A protein surface that mixes positive and negative charges poses a hard chemical problem. Water already serves its polar groups well, and a binder must repay the cost of displacing that water. Our site is such a surface, largely helical with some adjoining strand, on an antibiotic biosynthesis monooxygenase family protein from an unclassified Solwaraspora. All structures and binding changes here are computed, not measured.

The target: MAAPQTARAPEAPEASQTDQWPESATAYRVLLRMQVKAGQDDQFVRAWCSGAATIAAEAAQLGQSLSRSDTEPGVYYIVSDWTDEASFRDYEQSDRHQEHRARLHPYRESGSMSTMTVVAVRPADAAGPRAGDGAGPPAADGADR

The starting antibody Fv: VH: QVQLQQSGADLVRPGASVKLSCTASGFKFTNHLMHWVKQRPEQGLEWIGRIKPRTGETKYAPKFQDKATLTADTSSNTAYLQLSSLTSEDTAVYYCGRGVSISSWGQGTTLTVSS VL: DIVMTQSQKLMSTSVGDRVSITCKASQIVDELVAWYQQKPGQSPKPLIYLASVRRTGVPDRFTGSGSGTDFTLTINNVQSDDLADYFCLQYEVEPLTFGAGTKLELK

Predicted starting complex, target first:
Amino acid sequence: MAAPQTARAPEAPEASQTDQWPESATAYRVLLRMQVKAGQDDQFVRAWCSGAATIAAEAAQLGQSLSRSDTEPGVYYIVSDWTDEASFRDYEQSDRHQEHRARLHPYRESGSMSTMTVVAVRPADAAGPRAGDGAGPPAADGADR
Amino acid sequence: QVQLQQSGADLVRPGASVKLSCTASGFKFTNHLMHWVKQRPEQGLEWIGRIKPRTGETKYAPKFQDKATLTADTSSNTAYLQLSSLTSEDTAVYYCGRGVSISSWGQGTTLTVSS
Amino acid sequence: DIVMTQSQKLMSTSVGDRVSITCKASQIVDELVAWYQQKPGQSPKPLIYLASVRRTGVPDRFTGSGSGTDFTLTINNVQSDDLADYFCLQYEVEPLTFGAGTKLELK
């Protein structure tokens, strides 16, 4: 039930804006582990990217990422966040999910799923880190990193 | 609440065609796969195929490729199974189902092909 | 086509027992297996999907396990209402294929 972000939050407007990390902190999170067939990493990544826009259009979808494991050869992880479990389960049964799975299937050997609920979030401080930071503050992409 | 209401029992002659219906409510019809499954008395379940109501795209099990035709009418939220050139082997209960894992089932339609 | 084998066609049990119904896939299907209960004259009732995820309203005494090719539906504390046919389904690859079923009856 924690809402929001930064006690450091500035005055009325900025404090309100920096507290826009809402109950998405309580998101329903799906973690997929995919073993990709040897030599087909590039094809798998391209297939995922080509289908990702469809998933991003789901109203209950809060975001997703594809990561390559640094320690498990050929393994990729997909993290996707949803507003609630019921919405994810409805998507899971949909034709759009079937199409996304079908795009990936030729390039993967196996897969598994874990689900979880995000129970707390601590956003990074917006003001930028102190040490050594006087040099080159990348102002922009606050959400980066 | 997801509901799949199927058409009533039918008795038909060999060689004829029949069209079975499955009317959906409680979910967005165009967002999910619709499946058809055959069950003969004292036998297991056989997947006939599925349709994507959004696009009309179908997939059939090989043994039903020349027997079954799946269609969907998005204005009435109804999926159809048409069976042609009926024989006694087509006597069965036919179910419709929704979703990737077939998460909801209709009540079934008994088809009897009487020689 | 992927063959789903339920090696036991008939299993006899007693109320209160633990029963395990098995299903073996001829190829890897990951966790994409569902389990159904069917009583005479009724449509299949979904119990479990994704090998182990229980459908809403299904009692805790029904559990699913397995991945890859070997899957198990376990019924703890069997009750008379659990006497039925049980089918597995793989939905990893089209065409979808069902096991032939396991009938659970009282001793």
């Amino acid at each position: 039930m924690a809402a929001p972000q930064t006690a450091r939050a500035p005055e009325a407007p900025e404090a309100s804006q920096t507290d826009q990390w809402p109950e998405s902190a309580t998101a329903y999170r799906v973690l997929l582990r995919m073993q990709v067939k040897a030599g087909q990493d590039d094809q798998f990544v391209r297939a995922w990217c080509s289908g990702a826009a469809t998933i991003a259009a789901e109203a209950a979808q809060l975001g997703q990422s594809l990561s390559r494991s640094d320690t498990e050869p050929g393994v990729y992880y997909i993290v996707s966040d949803w507003t609630d479990e019921a919405s994810f389960r409805d998507y899971e049964q949909s034709d759009r999910h079937q199409e996304h799975r079908a795009r990936l299937h030729p390039y993967r050997e196996s897969g598994s799923m874990s689900t979880m609920t995000v129970v707390a979030v601590r956003p990074a401080d917006a003001a930028g880190p102190r040490a050594g930071d006087g040099a080159g503050p990348p102002a922009a992409d606050g959400a980066d990193r | 609440q997801v509901q799949l209401q199927q058409s009533g029992a039918d008795l038909v002659r060999p060689g004829a065609s029949v069209k079975l219906s499955c009317t959906a409510s409680g979910f967005k019809f165009t967002n999910h796969l619709m499946h058809w499954v055959k069950q003969r008395p004292e036998q297991g379940l056989e997947w006939i195929g599925r349709i994507k109501p959004r696009t009309g795209e179908t997939k059939y099990a090989p043994k039903f490729q020349d027997k079954a035709t799946l269609t969907a009418d998005t204005s009435s939220n109804t999926a159809y199974l048409q069976l042609s050139s009926l024989t006694s082997e087509d006597t069965a209960v036919y179910y419709c189902g929704r979703g990737v894992s077939i998460s909801s089932w209709g009540q079934g339609t008994t088809l009897t092909v009487s020689s | 086509d992927i063959v789903m084998t339920q090696s036991q066609k008939l299993m006899s049990t007693s109320v209160g027992d633990r029963v395990s119904i098995t299903c073996k896939a001829s190829q890897i299907v990951d966790e994409l297996v569902a389990w159904y209960q069917q009583k005479p004259g009724q449509s299949p009732k979904p119990l479990i999907y994704l090998a182990s995820v229980r459908r809403t309203g299904v009692p805790d005494r029904f559990t699913g396990s397995g991945s890859g090719t070997d899957f198990t539906l376990t019924i703890n504390n069997v009750q008379s209402d659990d006497l039925a046919d049980y089918f597995c389904l793989q939905y990893e690859v089209e065409p979808l294929t069902f096991g032939a079923g396991t009938k659970l009856e009282l001793k």

Numbering is sequential along each chain. Each mutant is built on, and compared with, the best design so far, called the working design.

We begin with heavy-chain serine 101 to arginine. The serine hydrogen-bonds to target Gln93 through backbone and side chain. I'd call this edit a clear loser, with predicted binding far weaker. No reliable bound structure emerges, so we can only infer that arginine is too large here, or unwelcome near target Arg89.

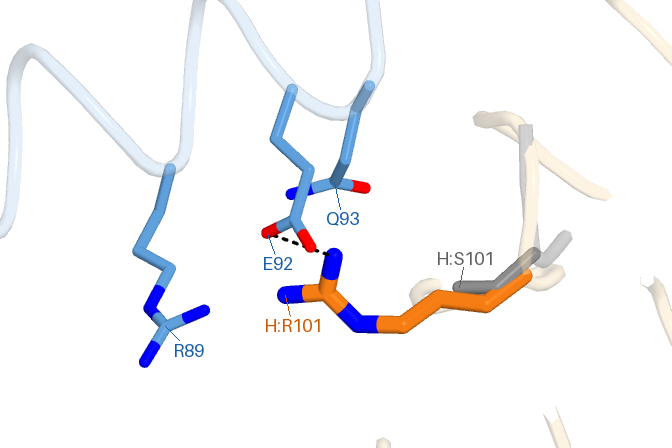
Heavy-chain serine 101 to arginine, with the old side chain gray, the new one orange, and target Arg89, Glu92 and Gln93 blue. These views use one predicted model apiece and draw its polar contacts as dashes; some don't hold up in repeat predictions, and the text doesn't count them.

Next is light-chain glutamate 92 to arginine. The glutamate forms salt bridges with target Arg101 and Arg108 and hydrogen-bonds to target His105. The predicted verdict is greatly reduced binding. The mutant cannot be placed with confidence, and repulsion from the target's arginines is a plausible cause.

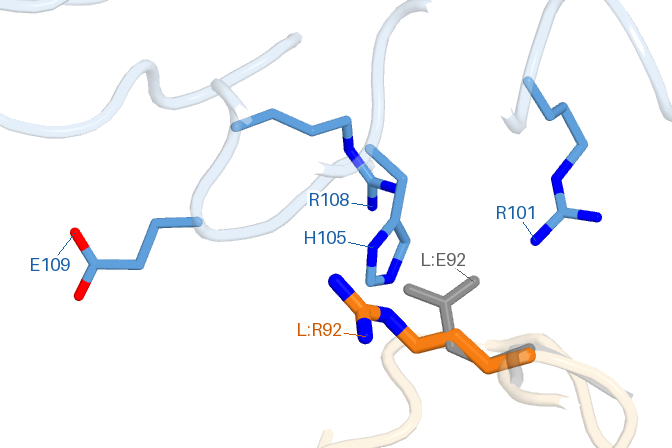
Light-chain glutamate 92 to arginine, laid onto the earlier pose, with target Arg101, His105, Arg108 and Glu109.

Now take heavy-chain valine 100 to proline. This CDR-H3 valine rests against target Gln93 and hydrogen-bonds to it, backbone to backbone. In the proline mutant, the modelled hold on the target is far weaker, and the binding geometry is uncertain. Proline lacks an amide hydrogen and constrains the main chain, either of which could spoil that pairing.

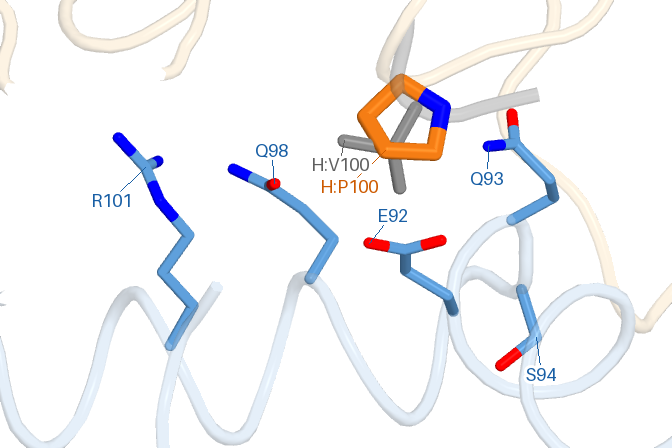
Heavy-chain valine 100 to proline, with target Glu92, Gln93, Ser94, Gln98 and Arg101.

Consider light-chain leucine 32 to glutamate, in CDR-L1, where the leucine only grazes target Arg101. With glutamate in place, predicted binding is stronger than for the working design, and the edit is kept. The new side chain also only grazes the arginine, so direct contacts do not explain the gain. Longer-range attraction to this basic patch may.

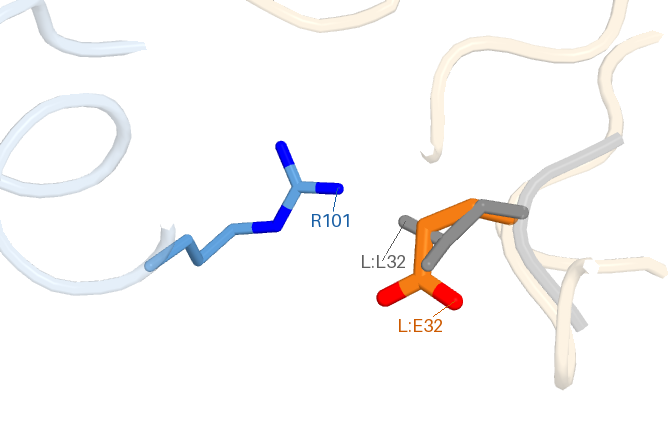
Light-chain leucine 32 to glutamate, with target Arg101.

The next mutant changes heavy-chain valine 100 to isoleucine. The valine now lies against target Gln98 as well as Gln93. In the presence of isoleucine, computed binding appears diminished. The backbone pairing survives and the side chain reaches target His97, but heavy-chain His32 loses a hydrogen bond to the backbone of target Gln93. The extra bulk may nudge neighbouring contacts out of position.

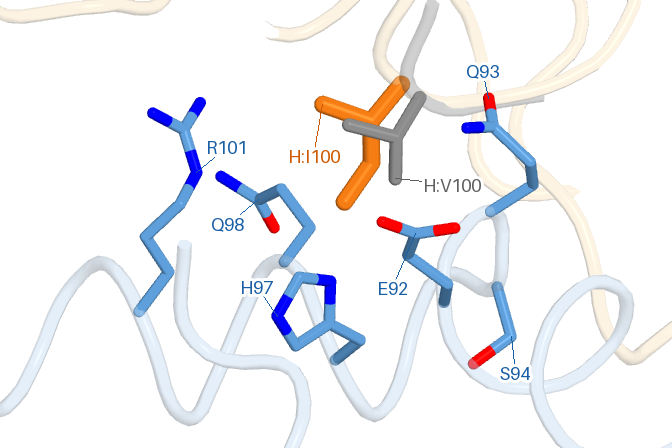
Heavy-chain valine 100 to isoleucine, with target Glu92, Gln93, Ser94, His97, Gln98 and Arg101.

In CDR-H2 we have heavy-chain lysine 52 to histidine. The lysine touches target Asp95, hydrogen-bonds to target Gln98 and forms a salt bridge with target Glu99. Swapping in histidine is expected to leave a much weaker binder. There is no dependable structure to inspect, but a shorter, mostly uncharged side chain probably cannot maintain the salt bridge.

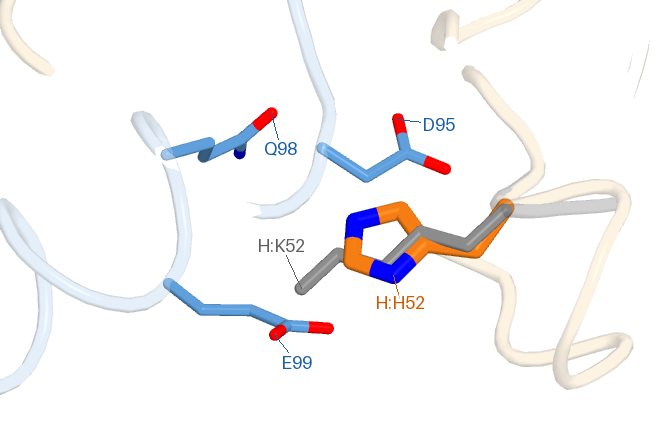
Heavy-chain lysine 52 to histidine, with target Asp95, Gln98 and Glu99.

Light-chain aspartate 30 to lysine reverses a charge. The aspartate pairs with target Arg108, touches target Ser110 and hydrogen-bonds to the backbone of target Gly111. I'd call the edit neutral for predicted binding, and it is not kept. Lysine lies along target Arg108 and Glu109, while light-chain Glu31 takes over the salt bridge and hydrogen bond. The neighbouring acid seems to compensate.

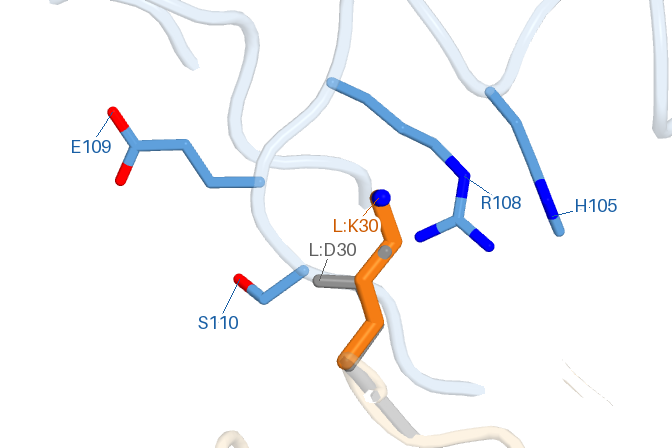
Light-chain aspartate 30 to lysine, the old binder laid onto the new pose, with target His105, Arg108, Glu109 and Ser110.

Two edits now come together: heavy-chain threonine 55 to asparagine and light-chain glutamate 92 to tyrosine. The threonine has no persistent target contact, while the glutamate engages target Arg101, His105 and Arg108. The computed verdict on the pair is improved binding, and both join the working design. Asparagine finds no steady partner either. Tyrosine gives up the salt bridges, but keeps a backbone hydrogen bond to target Arg101 and leans on target His105. An aromatic ring may suit that histidine, though neither edit can be credited alone.

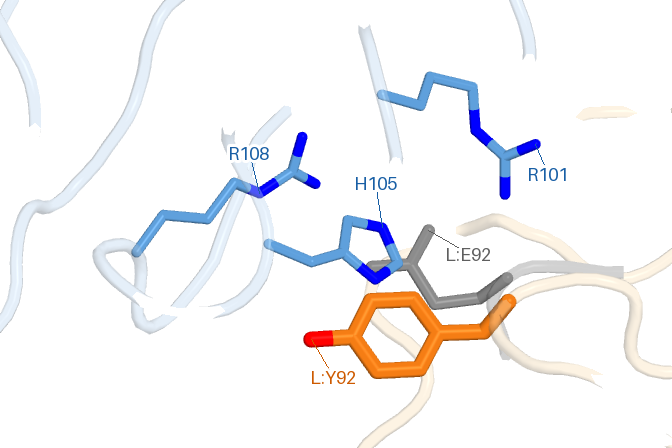
Light-chain glutamate 92 to tyrosine, with target Arg101, His105 and Arg108.

Next comes light-chain aspartate 30 to arginine, with the aspartate still holding target Arg108 and Gly111. In this mutant, the predicted grip on the target is weaker. Arginine hydrogen-bonds to the backbone of target Arg108 and Glu109, but brings its charge close to target Lys37 and Arg108. Although light-chain Glu31 steps in again, this repulsion, not seen with lysine, may tip the balance.

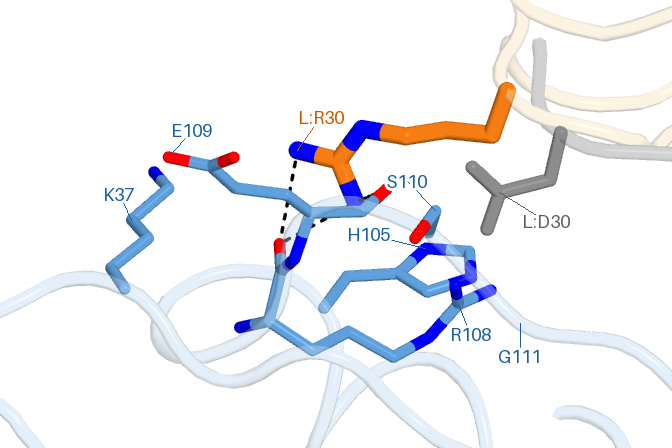
Light-chain aspartate 30 to arginine, with target Lys37, His105, Arg108, Glu109, Ser110 and Gly111.

One position along is light-chain glutamate 31 to arginine. In the working design, this glutamate sits against target Ser112. With arginine in place, modelled binding is about the same, so glutamate stays. The arginine hydrogen-bonds to the backbone of target Gly111, while light-chain Tyr92 loses its backbone bond to target Arg101. Gains and losses may simply cancel.

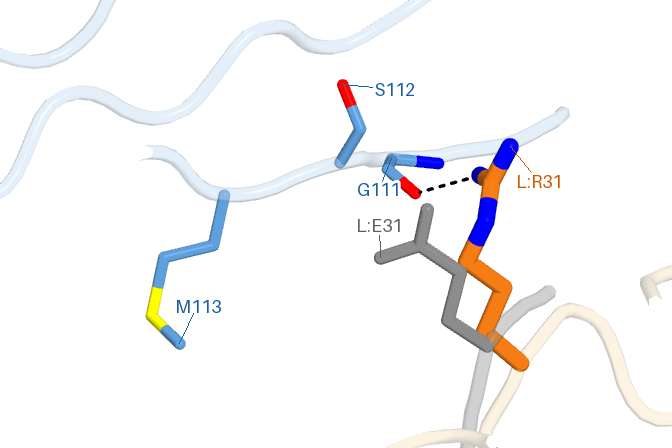
Light-chain glutamate 31 to arginine, with target Gly111, Ser112 and Met113.

Turn to light-chain arginine 55 to glutamate, in CDR-L2, where the arginine just brushes target Gln93. In the presence of glutamate, predicted binding appears enhanced, and the edit is carried forward. The new residue makes only marginal contact with target Arg89. Elsewhere, light-chain Glu31 gains a salt bridge with target Arg108 and replaces light-chain Asp30 at target Gly111. Better charge matching near target Arg89 is a reasonable explanation, though the rearrangement may contribute.

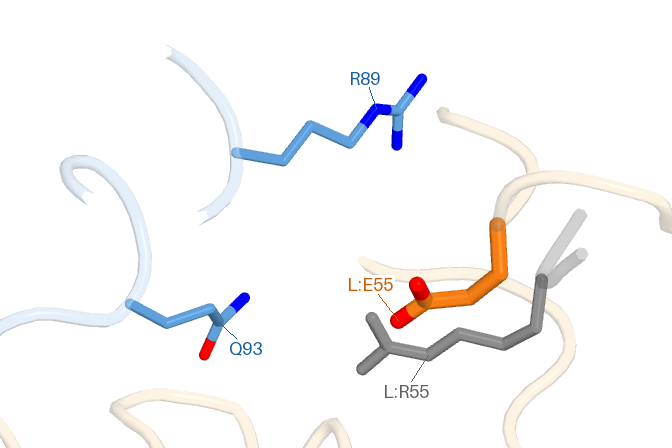
Light-chain arginine 55 to glutamate, with target Arg89 and Gln93.

Light-chain tyrosine 92 to leucine alters the residue resting on target His105. Swapping in leucine is predicted to give a weaker binder. Leucine still touches the histidine, but several heavy-chain contacts with target Asp95, Arg96 and Gln98 disappear. Perhaps the flat ring seats the antibody better than a branched aliphatic group does.

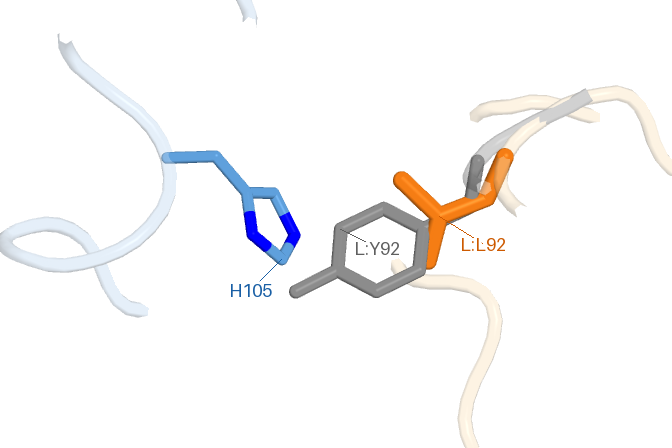
Light-chain tyrosine 92 to leucine, with target His105.

Now consider heavy-chain valine 100 to alanine, recalling that valine contacts target Gln93 and Gln98. I'd call alanine a loser for predicted binding. The backbone hydrogen bonds remain, but the contact with target Gln98 goes, as does a salt bridge that light-chain Glu32 has by now formed with target Arg108. A methyl group is probably too small to fill the space.

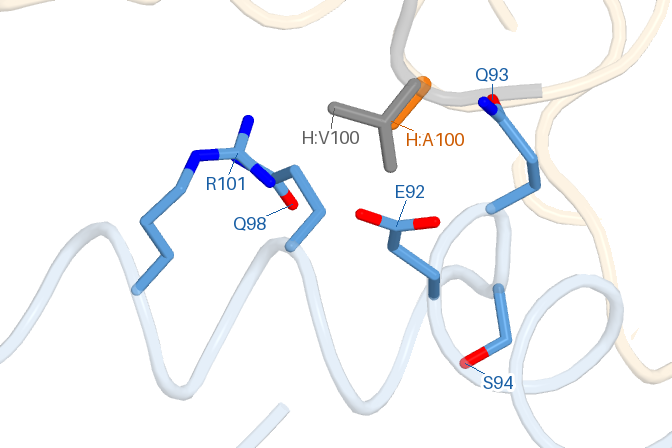
Heavy-chain valine 100 to alanine, with target Glu92, Gln93, Ser94, Gln98 and Arg101.

Another mutant combines heavy-chain arginine 54 to glutamine with light-chain glutamate 55 to glycine. The arginine forms a salt bridge with target Asp95 while lying against the like-charged target Arg96, and the glutamate skims target Arg89. The predicted verdict is sharply reduced binding. Glutamine scarcely reaches target Asp95, and glycine has no lasting contact. Each edit may remove a useful attraction, but their effects cannot be separated.

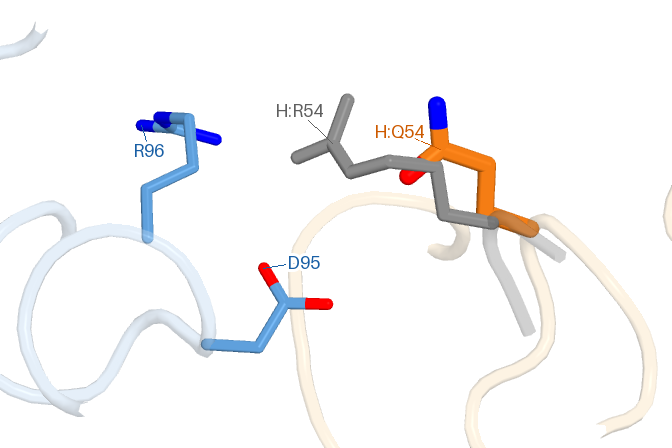
Heavy-chain arginine 54 to glutamine, with target Asp95 and Arg96.

The best design overall carries heavy-chain threonine 55 to asparagine and three light-chain edits: leucine 32 to glutamate, arginine 55 to glutamate and glutamate 92 to tyrosine. It is predicted to bind far better than the start, with a confidently modelled interface.

Its sequence: VH: QVQLQQSGADLVRPGASVKLSCTASGFKFTNHLMHWVKQRPEQGLEWIGRIKPRNGETKYAPKFQDKATLTADTSSNTAYLQLSSLTSEDTAVYYCGRGVSISSWGQGTTLTVSS VL: DIVMTQSQKLMSTSVGDRVSITCKASQIVDEEVAWYQQKPGQSPKPLIYLASVRETGVPDRFTGSGSGTDFTLTINNVQSDDLADYFCLQYYVEPLTFGAGTKLELK

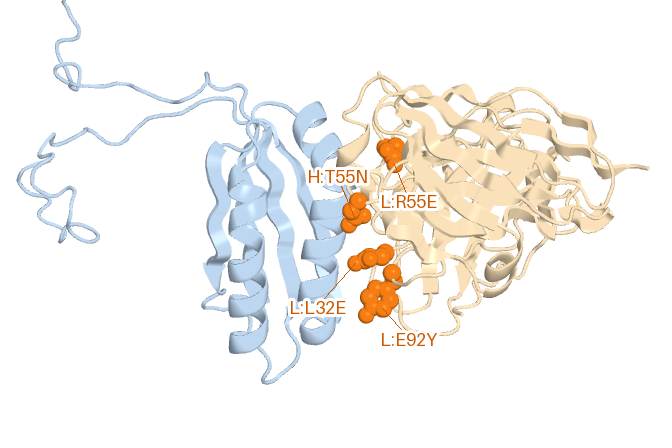
The final complex, with the target pale blue, the binder pale orange and side chains that differ from the start as orange spheres.

What, then, does this target want? In the heavy chain, the predictions favor a close fit around target Gln93. That means valine at position 100, in preference to alanine, isoleucine or especially proline, and a small polar serine over arginine at 101. They also favor long, positive side chains facing the target's acids: heavy-chain Lys52 at target Glu99 and, less certainly, heavy-chain Arg54 at target Asp95. Heavy-chain Arg98 pairs with target Asp90 but is untested.

In the light chain, the predictions favor glutamate at 32, which finally bridges target Arg101 and Arg108, glutamate at 55 near target Arg89, and tyrosine over leucine at 92, against target His105. Light-chain position 30 tolerates lysine and 31 tolerates arginine, each with an acid still beside it. The predictions argue against arginine at light-chain 30 and especially 92, where it faces the target's own positive charges.